Point mutations in a minibinder against a Streptomyces flavin reductase-like protein

The surface covered by the binder is a patchwork of helices, strands and loops on a flavin reductase-like domain-containing protein from Streptomyces. It mixes small, aliphatic and aromatic side chains with charged ones.

Target sequence: MADPGSSLATRPGVAQCLDLYAKLASGVCVVTTRGPAGPPVCATVSSAAAVSASPPLMSLCLANASRTLAALRHHGAFALHVLDERHRPWAERCADPLATAAERFGEEQAAYVHDVPVRTDALAWSVCAVTDIRAYGDHHLVVGEVLAAHTGTGRPLLWYDRGFHGQGGAAFHG

Starting binder, 72 residues: PELFKIKVNGKIYFGMALNDKGDLFLVDKDAKTYVVNIADLEDVEIDYDFDKSQINPEQRMQFLKYNLQYFI

Computed backbone of the complex, before any changes:
Amino acid sequence: MADPGSSLATRPGVAQCLDLYAKLASGVCVVTTRGPAGPPVCATVSSAAAVSASPPLMSLCLANASRTLAALRHHGAFALHVLDERHRPWAERCADPLATAAERFGEEQAAYVHDVPVRTDALAWSVCAVTDIRAYGDHHLVVGEVLAAHTGTGRPLLWYDRGFHGQGGAAFHG
Amino acid sequence: PELFKIKVNGKIYFGMALNDKGDLFLVDKDAKTYVVNIADLEDVEIDYDFDKSQINPEQRMQFLKYNLQYFI
Repeated sequence: MADPGSSLATRPGVAQCLDLYAKLASGVCVVTTRGPAGPPVCATVSSAAAVSASPPLMSLCLANASRTLAALRHHGAFALHVLDERHRPWAERCADPLATAAERFGEEQAAYVHDVPVRTDALAWSVCAVTDIRAYGDHHLVVGEVLAAHTGTGRPLLWYDRGFHGQGGAAFHG
Repeated sequence: PELFKIKVNGKIYFGMALNDKGDLFLVDKDAKTYVVNIADLEDVEIDYDFDKSQINPEQRMQFLKYNLQYFI
């Protein structure tokens, strides 16, 4: 009889897995922290998630070579910004390896909360104390306990199928 | 990722490393893109301290698109 496991022995390649990940719709977030020399750093992530309600924990993933990961490890705290549609340009700048600090942070656009730079007009934001950082393949998982949080109103910036999207039409009511 | 300028057989590219196994993402003067392994390249000179203003807007767009395509 045919071996039912033979078709399952082949693992998907990286490209097939990235195609899978692209189908998992997510909110777009920007993480910020204080750089080791003092100036702020940022990175755009699609991996932000709630981890726990009690205690309040959030997580995100940063690439192993990320300057933001290095800064976050050194500073011990970060802010996580949930973006609305208006902030797509900021998401793009924080994903652009050529963007300067001035392009990523206009000085007049950041406030500091618990010594962490925050863009307070985000759809929602939190400031977190780092509780754990662990390597998983080519990224590190960062877990933080929420020290401060703010929620506003707006239409979320979404990531799906390798593109930015807004919330379509009328909201689903119920 | 750390951007570099690389000369391969006299031709100038800008690039970034994709992993620690020598795979590179390169962008040429016409903003065409390549994924190559450094071991396959000849007459290689790499400059990590180049003036990043040398990267034109079309080339910059290729780096942004690549990063967005695979970000987590």

The binder meets this surface mainly through a helix near its C-terminus, with support from loop residues. All structures and effects described here come from computation, not experiment. Each candidate carries one mutation and is compared with the running best.

The first candidate changes L to I at position 68, where the binder's helix rests on target A95 and F164. When this mutation is applied, contact with the target is predicted to strengthen greatly, and the candidate becomes the running best. I68 keeps those partners, adds target T44 and W159, and hydrogen bonds through its backbone to target S46. The pose also shifts, bringing binder V35 onto target V14 and A15 and drawing binder F71 off target T44 and V45. A nonpolar side chain that branches at the beta carbon, next to the backbone, probably seats the helix better here.

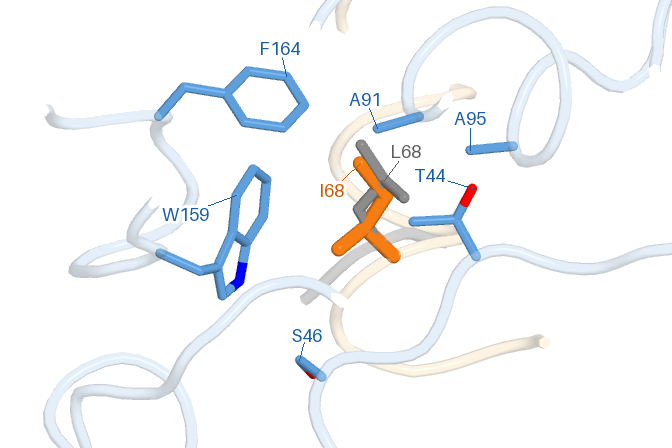
L to I at position 68, with the old binder laid onto the new pose, the old side chain gray, the new one orange, and target residues including T44, A95, W159 and F164 blue. Dashes in these pictures mark polar contacts in a single prediction; the text follows the consensus of the predictions, so the two can differ.

One helical turn earlier, L to I at position 64 alters a residue lying against target E92, A95 and D96. With this mutation, the complex is expected to be more stable, and the change is carried forward. I64 has the same neighbors, while binder N19 meets target D138 and the backbone of binder I72 hydrogen bonds to target H139. Isoleucine may fit the target's surface more closely, though the local contacts do not explain the gain.

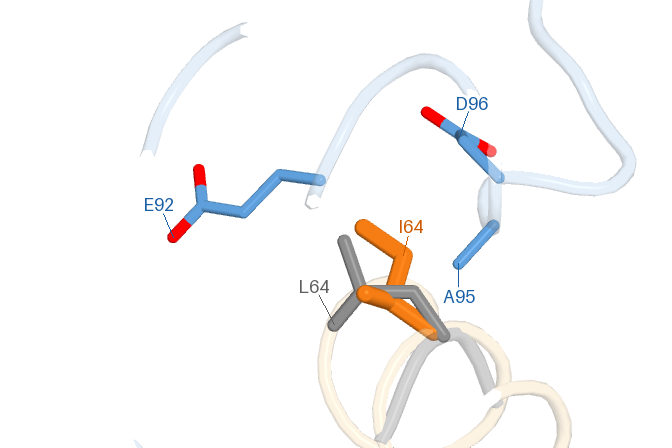
L to I at position 64, beside target E92, A95 and D96.

R to T at position 60 replaces a helix residue that forms a salt bridge with target D96 and lies along target L98. Introducing it decreases the predicted affinity, so R60 stays. Threonine only grazes these residues. The likely cause is that a short, neutral side chain can neither pair with the aspartate's charge nor cover the leucine.

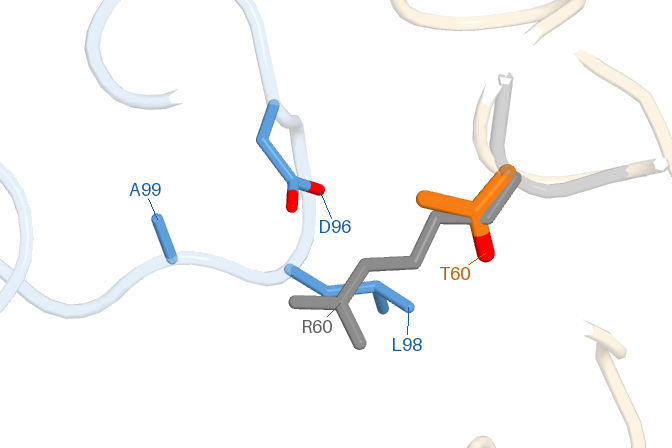
R to T at position 60, near target D96, L98 and A99.

In the binder's fourth strand, V to I at position 35 enlarges a residue touching target V14 and A15. The mutation is essentially a non-event for computed binding and is not kept. I35 also reaches target L18, but binder N19 and I72 lose their respective links to target D138 and H139. This nonpolar patch seems to accept either size.

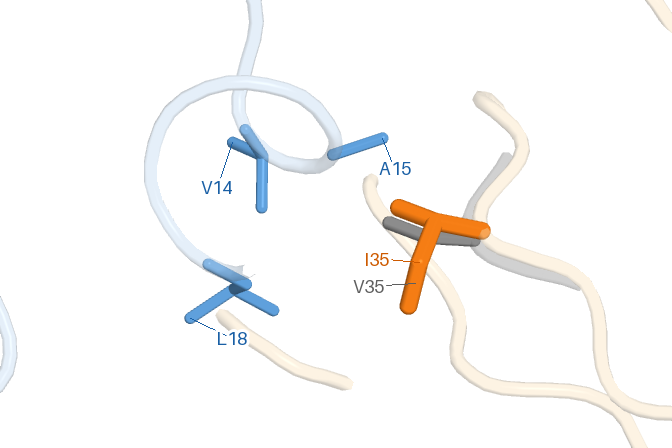
V to I at position 35, with target V14, A15 and L18.

I to V at position 68 trims the side chain seated among target T44, A95, W159 and F164. Here, modelled binding stays about where it was, and the running best retains I68. Valine gives up A95 but holds the other contacts, and binder F71 gains a backbone hydrogen bond with target A63. Since valine is also beta-branched, shape may count for more than length at this position.

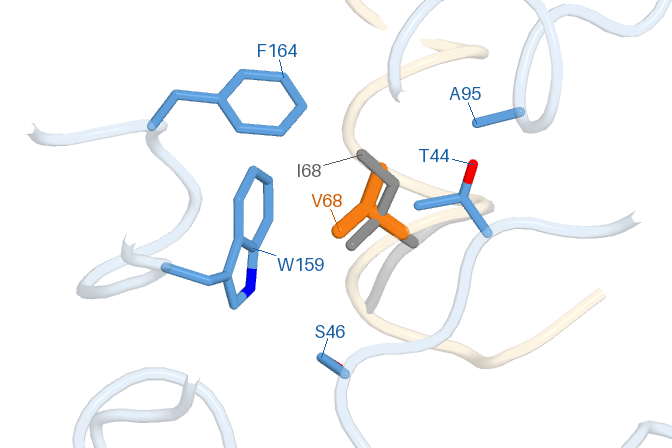
I to V at position 68, among target T44, S46, A95, W159 and F164.

At the end of the helix, F to M at position 71 exchanges a residue that leans on target A63. Swapped into the running best, methionine does little to predicted binding and is not adopted. It touches the same alanine, which suggests that this contact needs no aromatic ring.

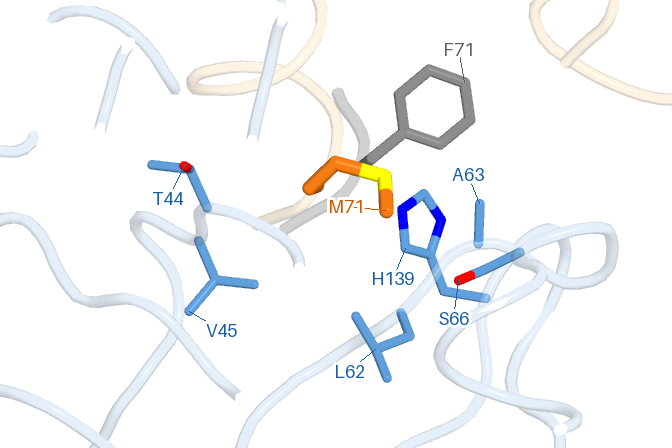
F to M at position 71, with target residues including L62, A63 and S66.

I to F at position 55 affects a binder loop residue in contact with target L98. With phenylalanine in place, the interaction is expected to weaken, so I55 remains. F55 still meets L98 and binder Y66 reaches target L18, while the links to target D138 and H139 disappear. Those links also vanished at no clear cost with I35, so an awkward fit of the larger ring is a plausible, if uncertain, explanation.

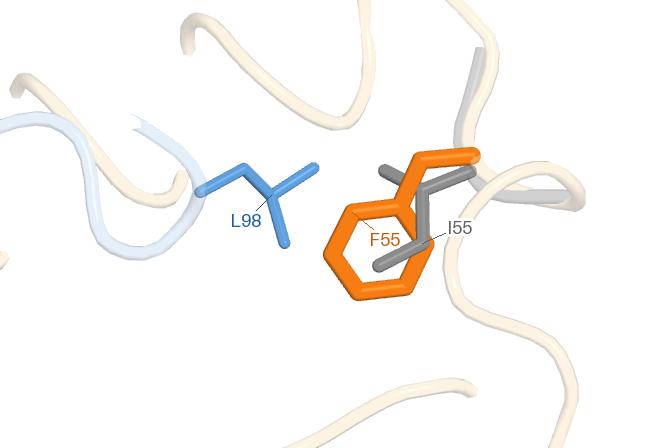
I to F at position 55, next to target L98.

Q to E at position 69 puts a negative charge on a helix residue that touches target A22 and hydrogen bonds to target W159. If the binder acquires it, the modelled complex is about as stable as before, and Q69 is retained. Glutamate preserves these contacts and adds a hydrogen bond to the A22 backbone, while the links to target D138 and H139 drop away. The similar shapes of the two side chains probably let either serve.

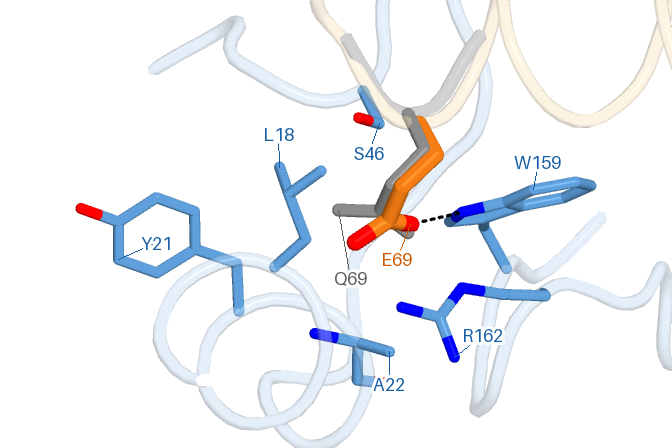
Q to E at position 69, with target residues including A22, W159 and R162.

A to P at position 17 falls in the binder's second strand, at a residue with no consistent target contact. Introducing proline leaves the computed affinity roughly unchanged, and the candidate is set aside. P17 also stays clear of the target, which probably explains the result. The links to target D138 and H139 lapse again, suggesting that they contribute little.

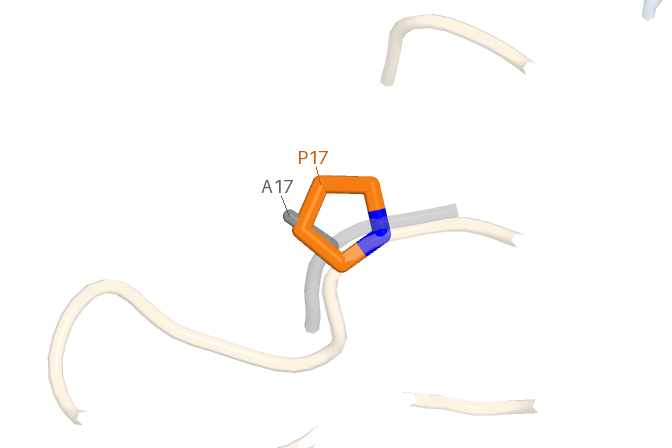
A to P at position 17, with no target residue close enough to draw.

I to H at position 68 places a polar ring where isoleucine contacts target T44, A95, W159 and F164. This is a large loss for predicted binding, and I68 stays. Histidine touches target V28, T44 and W159, but loses A95, F164 and the backbone hydrogen bond to S46. The hydrogen bonds from binder Q69 to target W159 and from binder I72 to target H139 also break. A flat, polar ring apparently cannot settle into this largely nonpolar site as isoleucine and valine do.

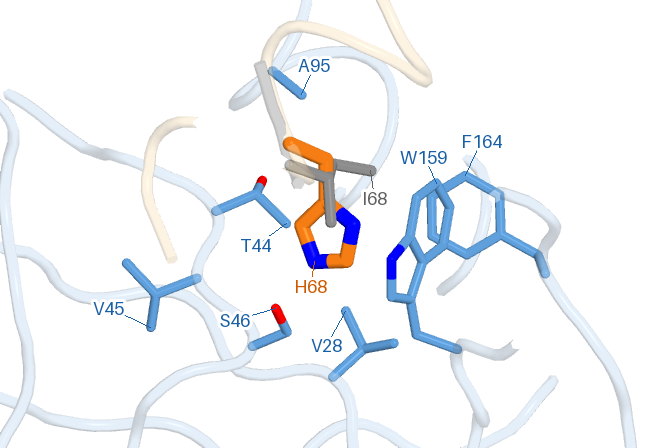
I to H at position 68, with target residues including V28, T44, W159 and F164.

N to W at position 67 replaces a helix residue that sits against target A95 and hydrogen bonds to its backbone. For this candidate, modelled binding gets worse, and N67 is kept. Tryptophan still touches A95, but the hydrogen bond is gone, as are the links to target D138 and H139. Its bulk may be hard to accommodate so close to the target's backbone.

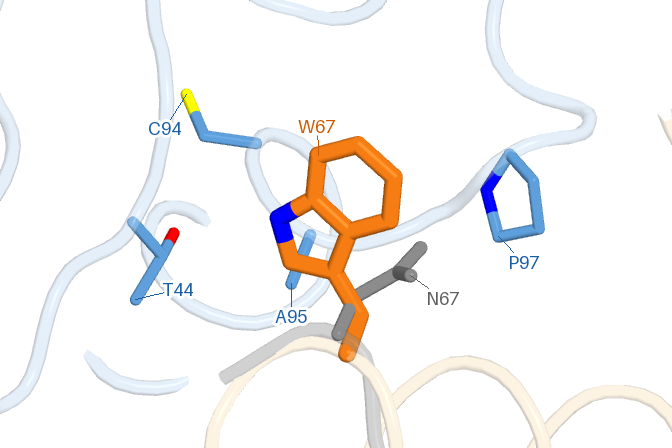
N to W at position 67, near target T44, C94, A95 and P97.

I to G at position 72 removes the side chain of the binder's last residue, which rests on target S46 and S47 and makes backbone hydrogen bonds to target L62 and H139. Swapped in, glycine boosts predicted binding and joins the running best. G72 only brushes the target, but neighboring F71 gains a backbone hydrogen bond with target A63 and a contact with target A65, while binder N19 leaves target D138. A small, flexible terminus probably lets the end of the helix settle more comfortably.

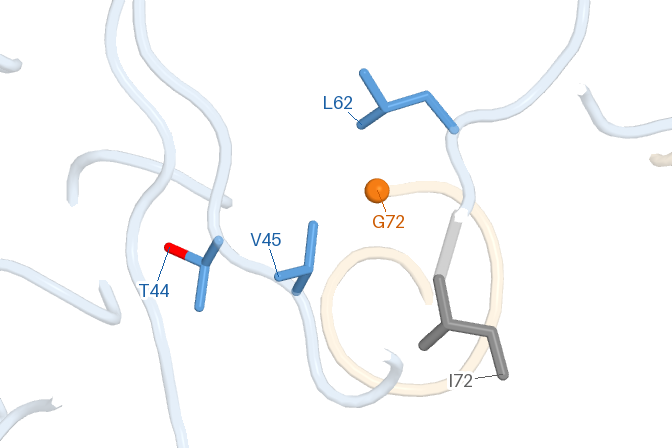
I to G at position 72, with the old binder laid onto the new pose, near target T44, V45 and L62.

F to G at position 71 strips the ring from a residue that now contacts target A63, A65 and S66. When it is applied, binding is expected to persist almost unchanged, and F71 remains in the running best. Glycine loses the packing but preserves the backbone hydrogen bond with A63. Together with the methionine result, this suggests that the side chain here adds little.

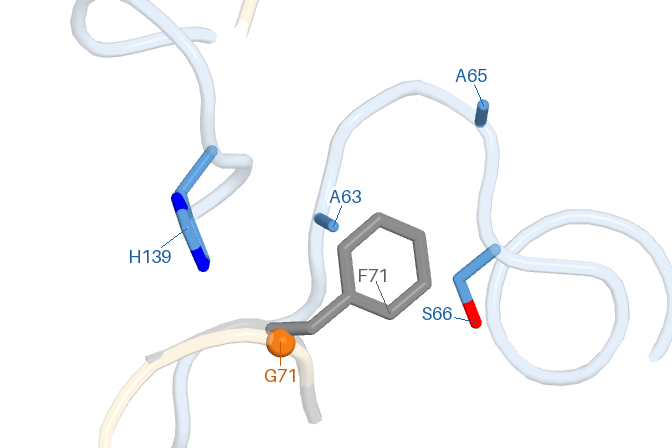
F to G at position 71, beside target A63, A65, S66 and H139.

Y to M at position 66 changes a helix residue with no lasting hold on the target. With methionine, the complex is predicted to be about as stable as before, so Y66 stays. M66 just reaches target L18, and other contacts rearrange: binder Q69, for example, gains hydrogen bonds to target L18 and R162, while binder I55 leaves target L98. These gains and losses may offset one another.

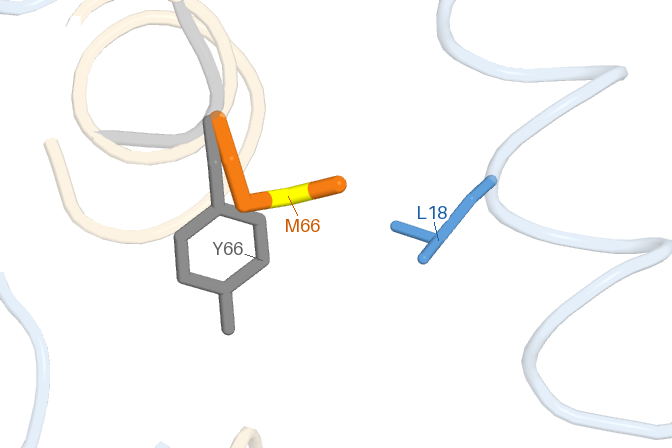
Y to M at position 66, near target L18.

N to I at position 67 substitutes a nonpolar side chain for the amide that hydrogen bonds to the backbone of target A95. Introducing it leaves the predicted affinity much the same, and it is not carried forward. Isoleucine trades the hydrogen bond for packing against target P97 as well as A95. Elsewhere, binder N19 hydrogen bonds to target D138, and binder F71 releases target A65 and S66. The bond to A95 thus appears replaceable, pointing to size as tryptophan's likely problem.

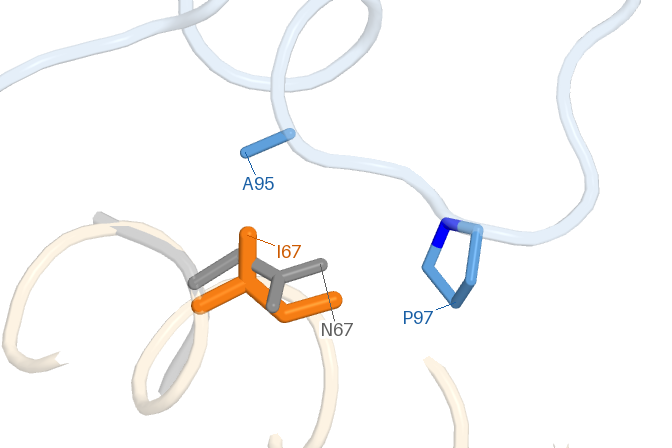
N to I at position 67, with target A95 and P97.

The best design overall combines L to I at position 68, L to I at position 64 and I to G at position 72. It is predicted to bind far better than the start, and its interface is modelled with confidence.

Final binder sequence: PELFKIKVNGKIYFGMALNDKGDLFLVDKDAKTYVVNIADLEDVEIDYDFDKSQINPEQRMQFIKYNIQYFG

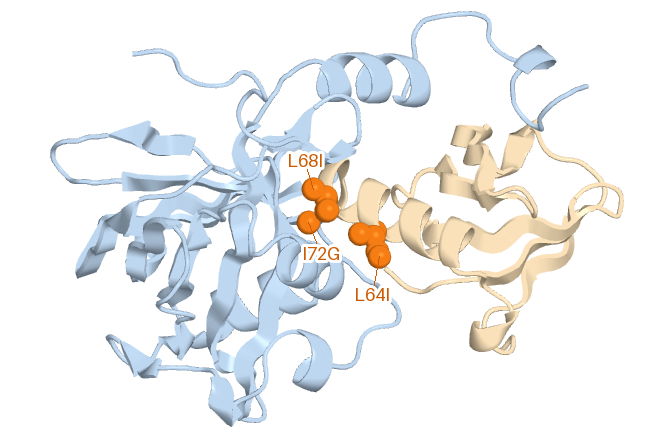
The whole final complex, with the target pale blue, the binder pale orange and the side chains that differ from the start as orange spheres.

Against this target, the predictions favor a binder helix anchored by compact, beta-branched nonpolar residues: isoleucine or valine at position 68, facing target T44, W159 and F164, and isoleucine at position 64, facing target E92, A95 and D96. They also favor arginine at position 60 to pair with target D96, isoleucine at position 55 over target L98, a medium-sized residue at position 67, and glycine at position 72. Binder positions 17, 35, 66, 69 and 71 tolerate the replacements tried. The choices to avoid, on these predictions, are a short neutral residue at position 60, bulky aromatics at positions 55 and 67 and, above all, leucine or the polar ring of histidine at position 68.